# Reading an antibody interface through its mutants: a Xanthomonas nucleotidyltransferase

The target is a nucleotidyltransferase from Xanthomonas.

Target sequence: MSLEVTSHRSAIRRLVASHGATNPRLVGAGSPNVDASILVDLKPGTSDADMTRLHAELEELLRGRIDLLTPRDVPARQRATLLQGVQVI

Starting antibody Fv, numbered sequentially along each chain: VH: QVQLVQSGAEVKKPGASVKVSCKASGYTDDGRIMHWVRQAPGQGLEWMGRINRLGRVTKYAPRLQDRVTMTRDTSTSTVYMELSSLRSEDTAVYYCARQDDDVPSIDYWGQGTTVTVSS VL: DVVMTQSPLSLPVTLGQPASISCKSSQSLVDSKGYNFLNWFQQRPGQSPRRLIYEASKRASGVPDRFSGSGSGTDFTLKISRVEAEDVGVYYCMQVVFLPHTFGQGTRLEIK

In silico complex, binder last:
């Protein structure tokens, strides 16, 4: 399946920034149950509601199912490997 | 028609574990966020945690995080909540509750599962 | 944890009269875009909760227009313009802005 992340880079970056996050990255070691996994960093004070809404808007933009992750959502033992495989959006 | 159908009532002894299931139907289930909320007899509602989309990220209430595990089986559209080291204070009705796709709000609740912990 | 405080906890109301329930949060629930993610639920006797109001003031599908929500920041109100017999139950506010998510204590509405 071709997901159009690279064709929507500017829109993804704008959505991420408008919800209190930064540095969107595409995770290379994807899950079999999603079309893409996007990793972001949170700015201080970003609420859970901000992230929930960002997730919904990214799925609408990309017309697919995604994981939206932060580094803390990844077990520490797996984090370094995951971060090696990311592709900056 | 959205339905969240939970497993049946359970009676457990202190120290045991319970695993409650919640099967979703009536919508295209692509791994919606599912919350678990419990209600002790005659008491209010307590948020226990949620399983995020497709089961990879979970958030638990800090009070319960050492005893609760939430998992998802996407092939059967079923979410599970397991609570270990049960105490009498865990006697409650346990609800699964679906998050709205568009807004951070619970839009549908399961019928509830009564868990009774008695010595 | 964000504490949600409802008042009153018990609300006897005469049929056909208005009812008003207050919910106060210990922290502002306004997000960076100005949304207030405060929900209201109704739990009729022996039933699961059902959604009444989301985003502080938006009525969920199938909820009668006699129910309305208002408020912003830390102070929120649920109003019933004319109470009907079917409105008996417990009403809860819930914040979904901060983890852990938290509910108010509930307000029991009864017909006197």
């Amino acid at each position: 399946m071709s997901l159009e992340v690279t064709s929507h880079r500017s829109a993804i970056r704008r959505l991420v920034a408008s919800h209190g996050a930064t540095n969107p990255r595409l995770v290379g070691a994807g899950s079999p149950n999603v079309d893409a996994s996007i990793l972001v960093d949170l700015k201080p004070g970003t609420s859970d509601a901000d992230m929930t809404r960002l997730h919904a808007e990214l799925e609408e933009l990309l017309r697919g199912r995604i994981d939206l992750l932060t580094p803390r959502d990844v077990p520490a033992r797996q984090r370094a490997t995951l971060l090696q495989g990311v592709q900056v959006i | 028609q959205v339905q969240l159908v939970q497993s049946g009532a359970e009676v457990k002894k202190p120290g045991a574990s319970v695993k409650v299931s919640c099967k979703a139907s009536g919508y295209t289930d692509d791994g919606r966020i599912m919350h678990w909320v419990r209600q002790a007899p005659g008491q209010g509602l307590e948020w226990m945690g949620r399983i995020n989309r497709l089961g990879r990220v979970t958030k638990y209430a800090p009070r319960l995080q050492d005893r609760v595990t939430m998992t998802r089986d996407t092939s059967t559209s079923t979410v599970y909540m397991e609570l270990s080291s049960l105490r009498s204070e865990d006697t409650a009705v346990y609800y699964c509750a679906r998050q709205d796709d568009d807004v951070p709000s619970i839009d549908y609740w399961g019928q509830g599962t009564t868990v009774t912990v008695s010595s | 944890d964000v504490v949600m405080t409802q008042s009153p906890l018990s609300l006897p109301v005469t049929l056909g009269q208005p009812a008003s329930i207050s919910c106060k949060s210990s922290q502002s629930l306004v997000d960076s875009k100005g949304y207030n993610f405060l929900n209201w639920f109704q739990q009729r006797p022996g039933q699961s909760p059902r959604r009444l109001i989301y985003e502080a003031s938006k009525r969920a599908s199938g909820v009668p227009d006699r129910f309305s929500g208002s408020g912003s920041g830390t102070d929120f109100t649920l109003k019933i313009s004319r109470v009907e017999a079917e409105d008996v139950g417990v009403y809860y506010c819930m914040q979904v802005v901060f983890l852990p998510h938290t509910f108010g204590q509930g307000t029991r509405l009864e017909i006197k």

All structures and binding outcomes here are computed predictions, and none has been measured in the laboratory.

## Mutant 1

The first mutation is R to Y at heavy-chain position 56, in CDR-H2. The starting design has no reliable placement on the target, so the arginine's partners are unknown. This mutant should bind about as well as the start. Its placement is also uncertain, and the starting design remains the current lead.

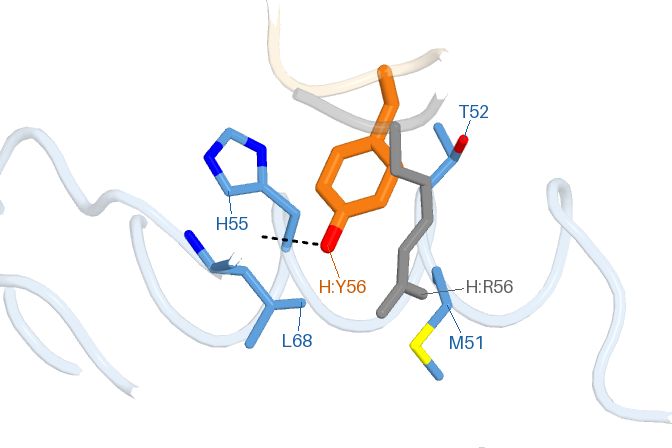
Heavy-chain R (gray) to Y (orange) at position 56, with target M51, T52, H55 and L68 in blue and the old binder overlaid on the new pose. Throughout, dashed lines are the polar contacts of just the one model drawn; the discussion ignores those that don't recur across predictions.

## Mutant 2

Two mutations come together: R to A at heavy-chain position 50 (CDR-H2) and D to F at light-chain position 31 (CDR-L1). Neither original residue has trustworthy contacts to read. Binding is expected to decrease relative to the current lead. Two charges are removed, but with the pose still unsettled we cannot say which matters. Neither mutation is kept.

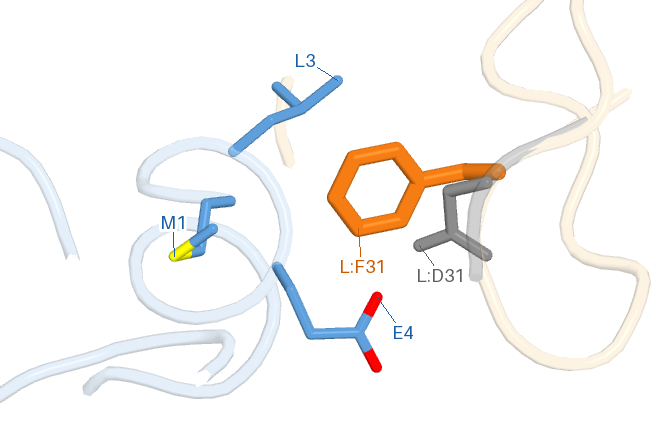
Light-chain D to F at position 31, with target M1, L3 and E4 and the old binder overlaid on the new pose.

## Mutant 3

Next is L to S at heavy-chain position 54, another CDR-H2 residue whose partners are unresolved. One would expect this mutant to bind far more tightly than the current lead. The complex now has a well-defined pose, in which the serine hydrogen bonds to target D67. A small hydroxyl group probably suits that carboxylate much better than a bulky hydrocarbon does. This mutant becomes the current lead.

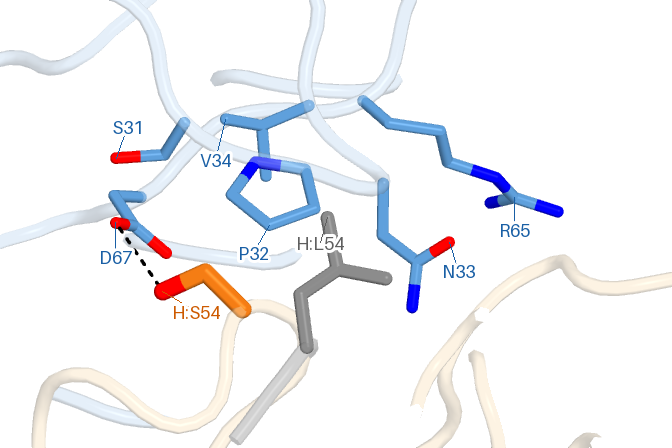
Heavy-chain L to S at position 54, with target S31, N33, V34, R65 and D67.

## Mutant 4

The mutation is R to K at heavy-chain position 50, where arginine forms a salt bridge with target D48. The predicted binding outlook is neutral. Lysine makes the same bridge, suggesting that either positive side chain can serve. The current lead keeps arginine.

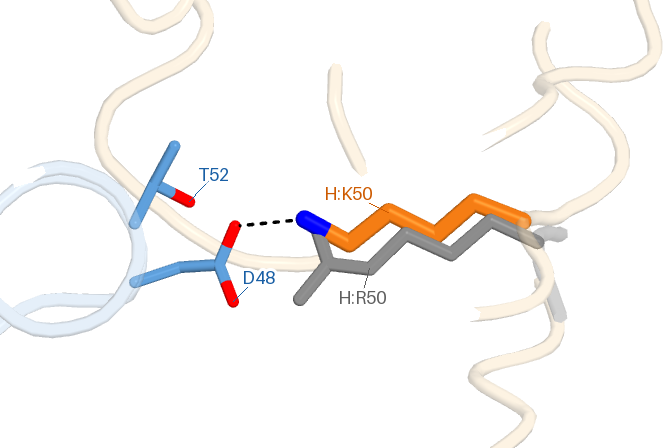
Heavy-chain R to K at position 50, with target D48 and T52.

## Mutant 5

The heavy chain takes R to L at position 50 and D to F at position 102 (CDR-H3). The arginine pairs with target D48, while the aspartate only grazes target A56. The prediction is of a worse binder, and both mutations are dropped.

The leucine finds no stable partner, and the phenylalanine merely brushes target R53 and A56. Light-chain D31 also loses its salt bridge to target R53, and light-chain V97 its backbone hydrogen bond to target A49. Losing the charge pair at target D48 is a plausible cause, though the two mutations cannot be separated.

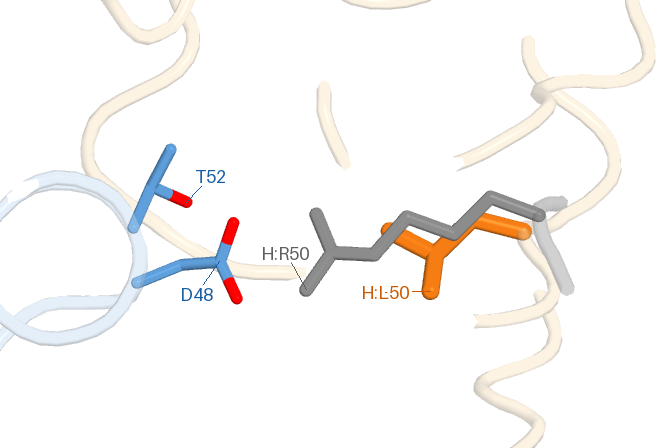
Heavy-chain R to L at position 50, with target D48 and T52.

## Mutant 6

Here the mutation is L to F at light-chain position 99, in CDR-L3, where leucine rests against target D48. The prediction flags a possible loss of affinity. Phenylalanine holds no consistent contact, light-chain V97 loses its hydrogen bond and packing with target A49, and heavy-chain R56 leaves target L69. The larger, flat ring may fit this site poorly. Leucine stays.

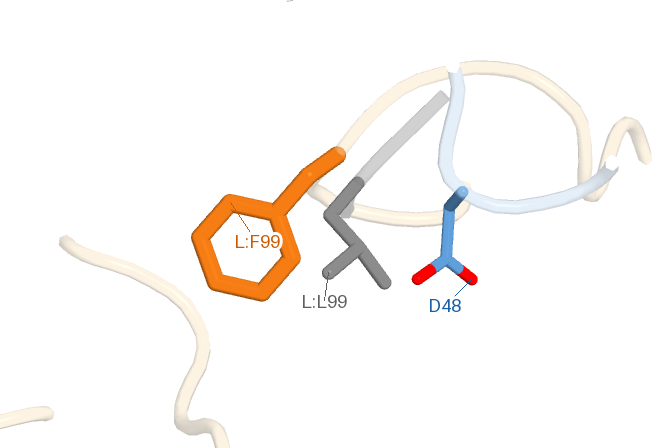
Light-chain L to F at position 99, with target D48.

## Mutant 7

The mutation is D to G at heavy-chain position 30, in CDR-H1, where aspartate forms a salt bridge with target R65. This mutant should bind more tightly than the current lead.

Glycine only skims target N33, while heavy-chain P104 gains packing against target R53. The local contacts do not explain the gain, although glycine's backbone freedom might let the loop settle more comfortably. A salt bridge in a model need not mean that a residue is the best choice. This mutant becomes the current lead.

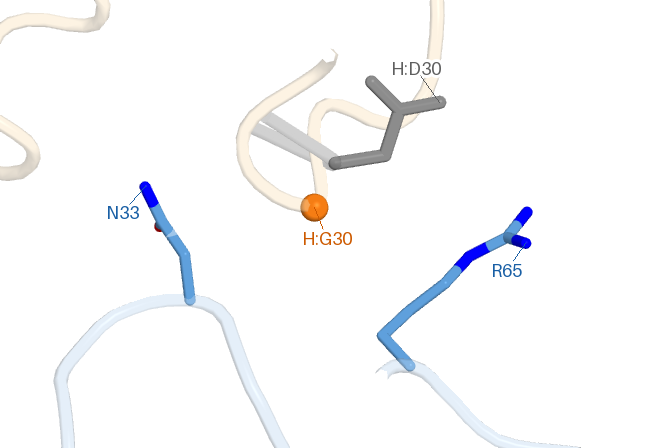
Heavy-chain D to G at position 30, with target N33 and R65.

## Mutant 8

In CDR-L1, the mutation is Y to V at light-chain position 35, whose ring lies against target R53. Binding is expected to decrease. Valine still touches that arginine, but heavy-chain P104 no longer packs there, and light-chain V97 loses its backbone bond to target A49. A broad aromatic ring probably supports the arginine better than a short branched group. Tyrosine is retained.

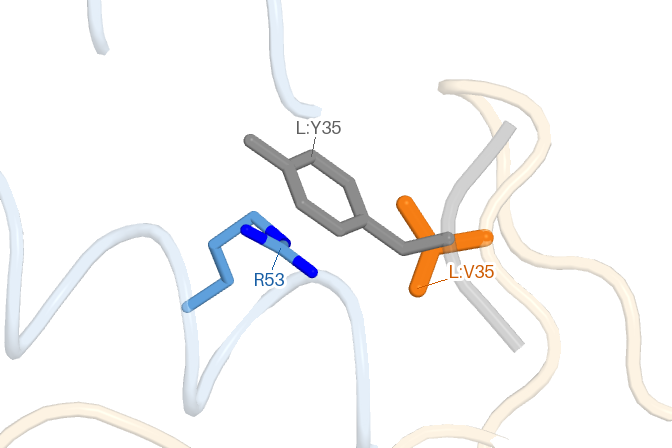
Light-chain Y to V at position 35, with target R53.

## Mutant 9

Next is R to L at heavy-chain position 53, in CDR-H2. This arginine forms a salt bridge with target E59, hydrogen bonds through its backbone to target N33, and lies against target V34 and the like-charged R65. One would expect the mutant to bind far more weakly than the current lead.

Leucine keeps only the packing against target R65, which now has the positive heavy-chain R32 nearby. Heavy-chain T74 and P104 lose their packing, although light-chain H101 gains some against target D48. The original arginine's reach and charge probably outweigh any repulsion from target R65, and it stays.

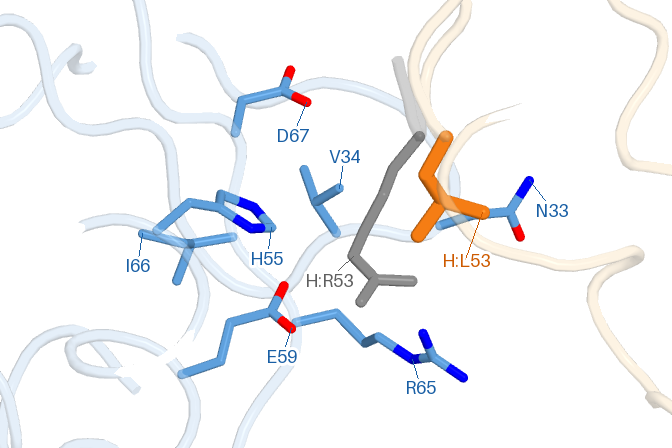
Heavy-chain R to L at position 53, with target N33, V34, E59 and R65.

## Mutant 10

The mutation is V to N at light-chain position 97, in CDR-L3. Valine sits against target A49, and its backbone hydrogen bonds to the backbones of target D48 and A49. The predicted binding outlook is strongly negative.

Asparagine trades these contacts for a hydrogen bond to target S47. Heavy-chain R56 gains a bond to target S37, but heavy-chain T74 and P104 lose their packing. Side chains influence backbone geometry, and the branched valine likely holds this loop in position to pair with the target. The current lead is unchanged.

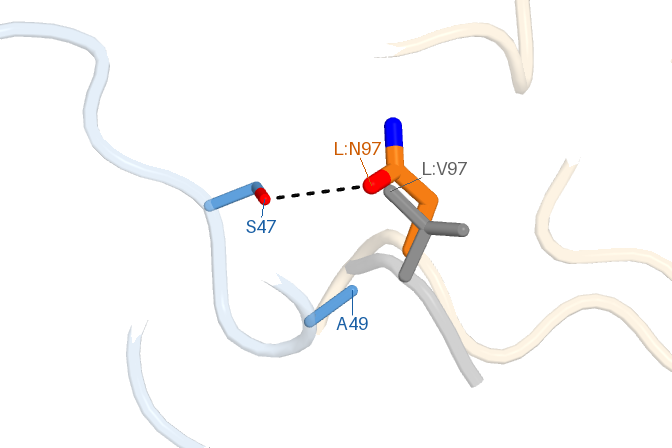
Light-chain V to N at position 97, with target S47 and A49.

## Mutant 11

This mutant carries L to E at light-chain position 99, the leucine beside target D48. It is predicted to be a much worse binder. The new pose is too uncertain to read, but repulsion between glutamate and target D48 is a reasonable guess. The mutation is set aside.

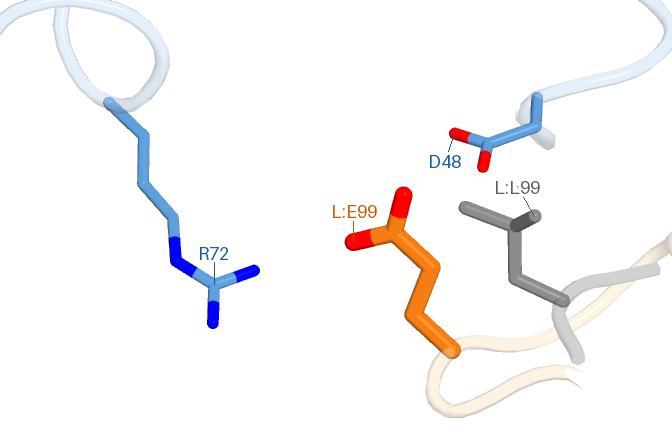
Light-chain L to E at position 99, with target D48 and R72.

## Mutant 12

The mutation is N to R at heavy-chain position 52, in CDR-H2, where asparagine hydrogen bonds to target D67. The prediction points to a possible drop in affinity.

The arginine lies against target H55 instead. Heavy-chain R56 gains a salt bridge and a backbone bond to target D67, but heavy-chain S54 loses its bond there, and heavy-chain R53 loses its contacts with target N33 and V34. The longer side chain seems to rearrange the loop's network. Asparagine stays.

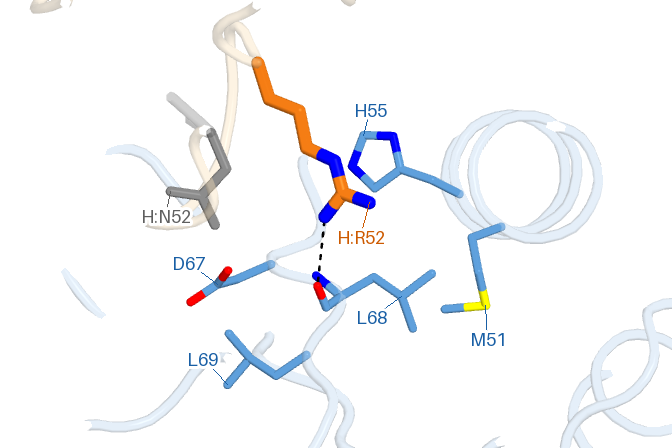
Heavy-chain N to R at position 52, with target M51, H55, D67, L68 and L69.

## Mutant 13

The mutation L to F at light-chain position 99 returns, now with glycine at heavy-chain position 30. The leucine still rests against target D48. This mutant should bind less tightly than the current lead. Phenylalanine again has no lasting contact, and new packing between heavy-chain V57 and target L69 apparently fails to compensate. Agreement across two backgrounds supports a poor local fit, and leucine is kept.

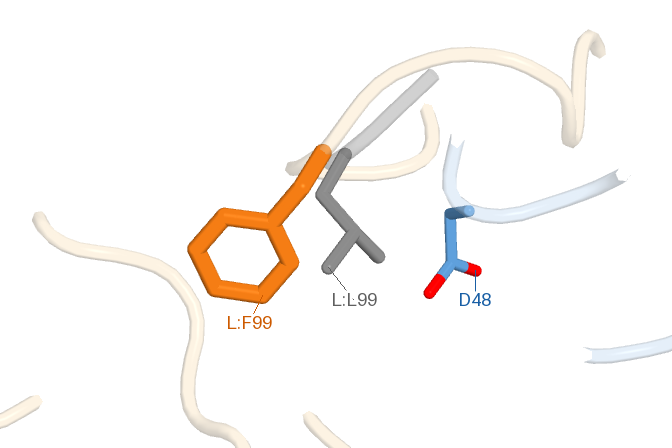
Light-chain L to F at position 99, with target D48.

## Mutant 14

This mutant combines N to K at heavy-chain position 52 with H to K at light-chain position 101 (CDR-L3). The original residues hydrogen bond to target D67 and D48, respectively. Binding is expected to fall sharply.

Heavy-chain K52 bridges to target D73 and bonds to the backbone of target L68, while light-chain K101 bridges to target D48. Heavy-chain R53 and S54 gain hydrogen bonds, and heavy-chain R56 leaves target L69. These mostly attractive contacts do not explain the result. Mutant 12 suggests that long side chains are awkward at heavy-chain position 52, but either mutation could be responsible. Neither is kept.

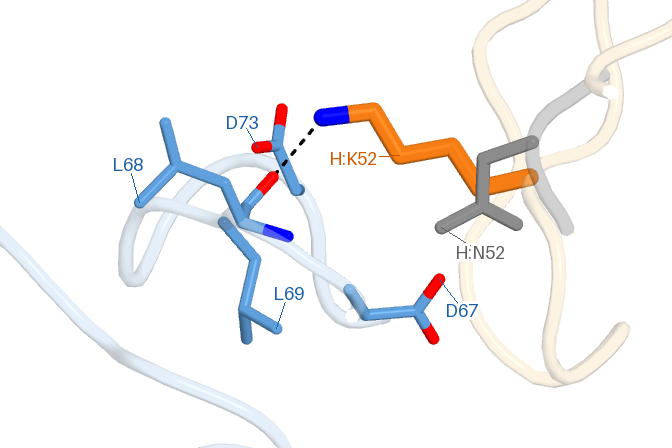
Heavy-chain N to K at position 52, with target D67, L68, L69 and D73.

## Mutant 15

The mutations are D to K at heavy-chain position 102 and F to N at light-chain position 37 (CDR-L1). The aspartate grazes target A56, and the phenylalanine lies against target A49 and R53. One would expect tighter binding than with the current lead.

Lysine forms a salt bridge with target E60, and asparagine hydrogen bonds to target R53 while still touching A49. Light-chain S32 and K33 gain contacts with target D50 and H19, respectively. Heavy-chain D101 no longer sits near the like-charged target E59, although light-chain V97 loses its backbone bond to target A49. Better matching of charges and polar groups probably helps, but neither mutation can take sole credit. Both enter the current lead.

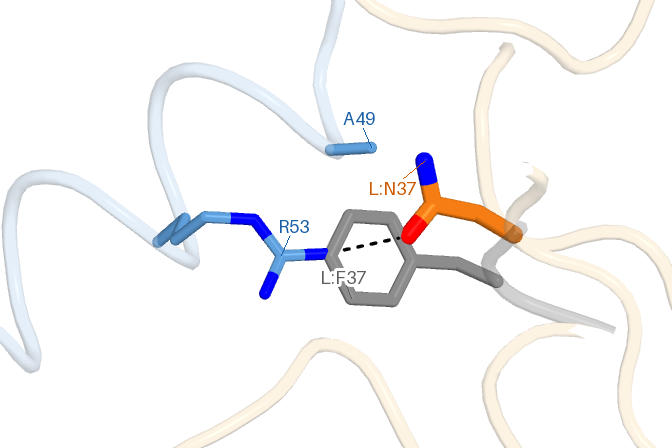
Light-chain F to N at position 37, with target A49 and R53.

## Mutant 16

Here V to W at heavy-chain position 103 (CDR-H3) accompanies L to R at light-chain position 99. The valine brushes target T52 and R53, and the leucine rests against target D48. The prediction marks this as probably a worse binder.

Tryptophan makes the same glancing contacts as valine, while arginine packs against target D48 and adds a salt bridge. The contacts leave the loss unexplained, though extra bulk at either site may carry a cost. The current lead stands.

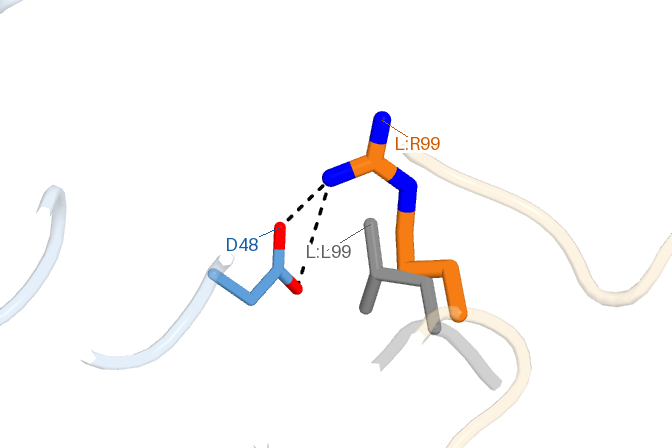
Light-chain L to R at position 99, with target D48.

## Mutant 17

The mutation is R to N at heavy-chain position 56, where arginine lies against target L69. The prediction suggests little or no change in affinity. Asparagine only skims target D67 and D73, while heavy-chain S54 gains a hydrogen bond to target S31. The lost packing may be minor, or offset by that bond. The current lead keeps arginine.

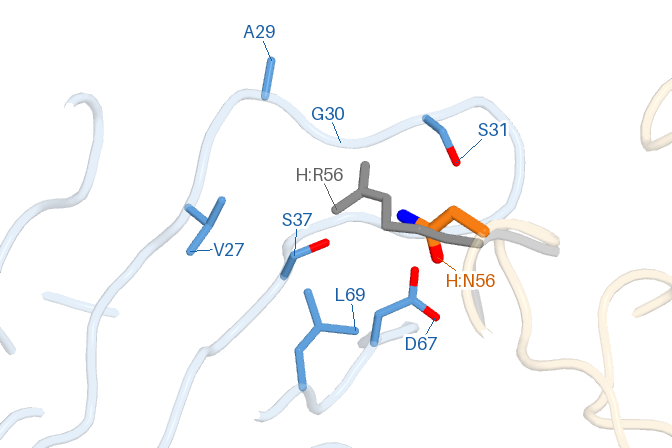
Heavy-chain R to N at position 56, with target S31, S37, D67 and L69.

## The final design

Mutant 15 is the best design overall and is predicted to bind far more tightly than the start. Its heavy chain carries D to G at position 30, L to S at position 54 and D to K at position 102. Its light chain carries F to N at position 37.

Final sequence: VH: QVQLVQSGAEVKKPGASVKVSCKASGYTDGGRIMHWVRQAPGQGLEWMGRINRSGRVTKYAPRLQDRVTMTRDTSTSTVYMELSSLRSEDTAVYYCARQDDKVPSIDYWGQGTTVTVSS VL: DVVMTQSPLSLPVTLGQPASISCKSSQSLVDSKGYNNLNWFQQRPGQSPRRLIYEASKRASGVPDRFSGSGSGTDFTLKISRVEAEDVGVYYCMQVVFLPHTFGQGTRLEIK

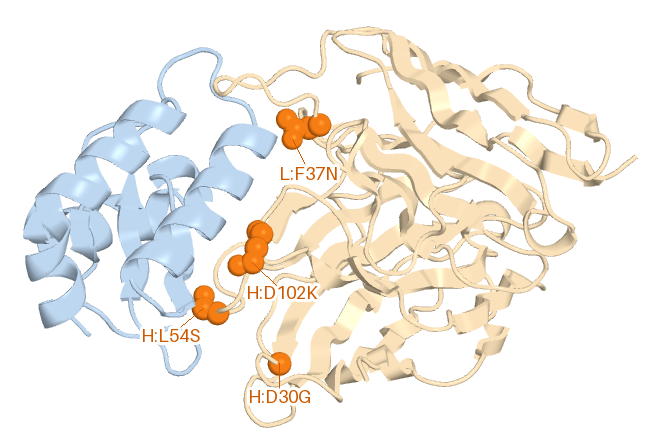
The whole final complex, with the target pale blue, the binder pale orange and the side chains that differ from the start as orange spheres.

## What this target wants from a binder

On the heavy chain, the predictions favor compact polar residues facing target D67, namely N52 and S54. They favor positive side chains at other acidic sites: R or K at position 50 for target D48, and R at position 53 for target E59. Glycine is preferred to aspartate at position 30, while position 56 appears tolerant.

On the light chain, they favor aliphatic V97 and L99 against target A49 and D48, and aromatic Y35 against target R53. Light-chain N37 and heavy-chain K102, which reach target R53 and E60, are supported as a pair. Light-chain D31 and H101 also make polar contacts, but neither is tested alone.

The predictions argue against leucine at heavy-chain position 53 or 54, long basic residues at heavy-chain position 52, asparagine at light-chain position 97, and aromatic or acidic replacements at light-chain position 99. Added salt bridges accompany both gains and losses in predicted binding, so judge each by how the side chain fits and what happens to its neighbors.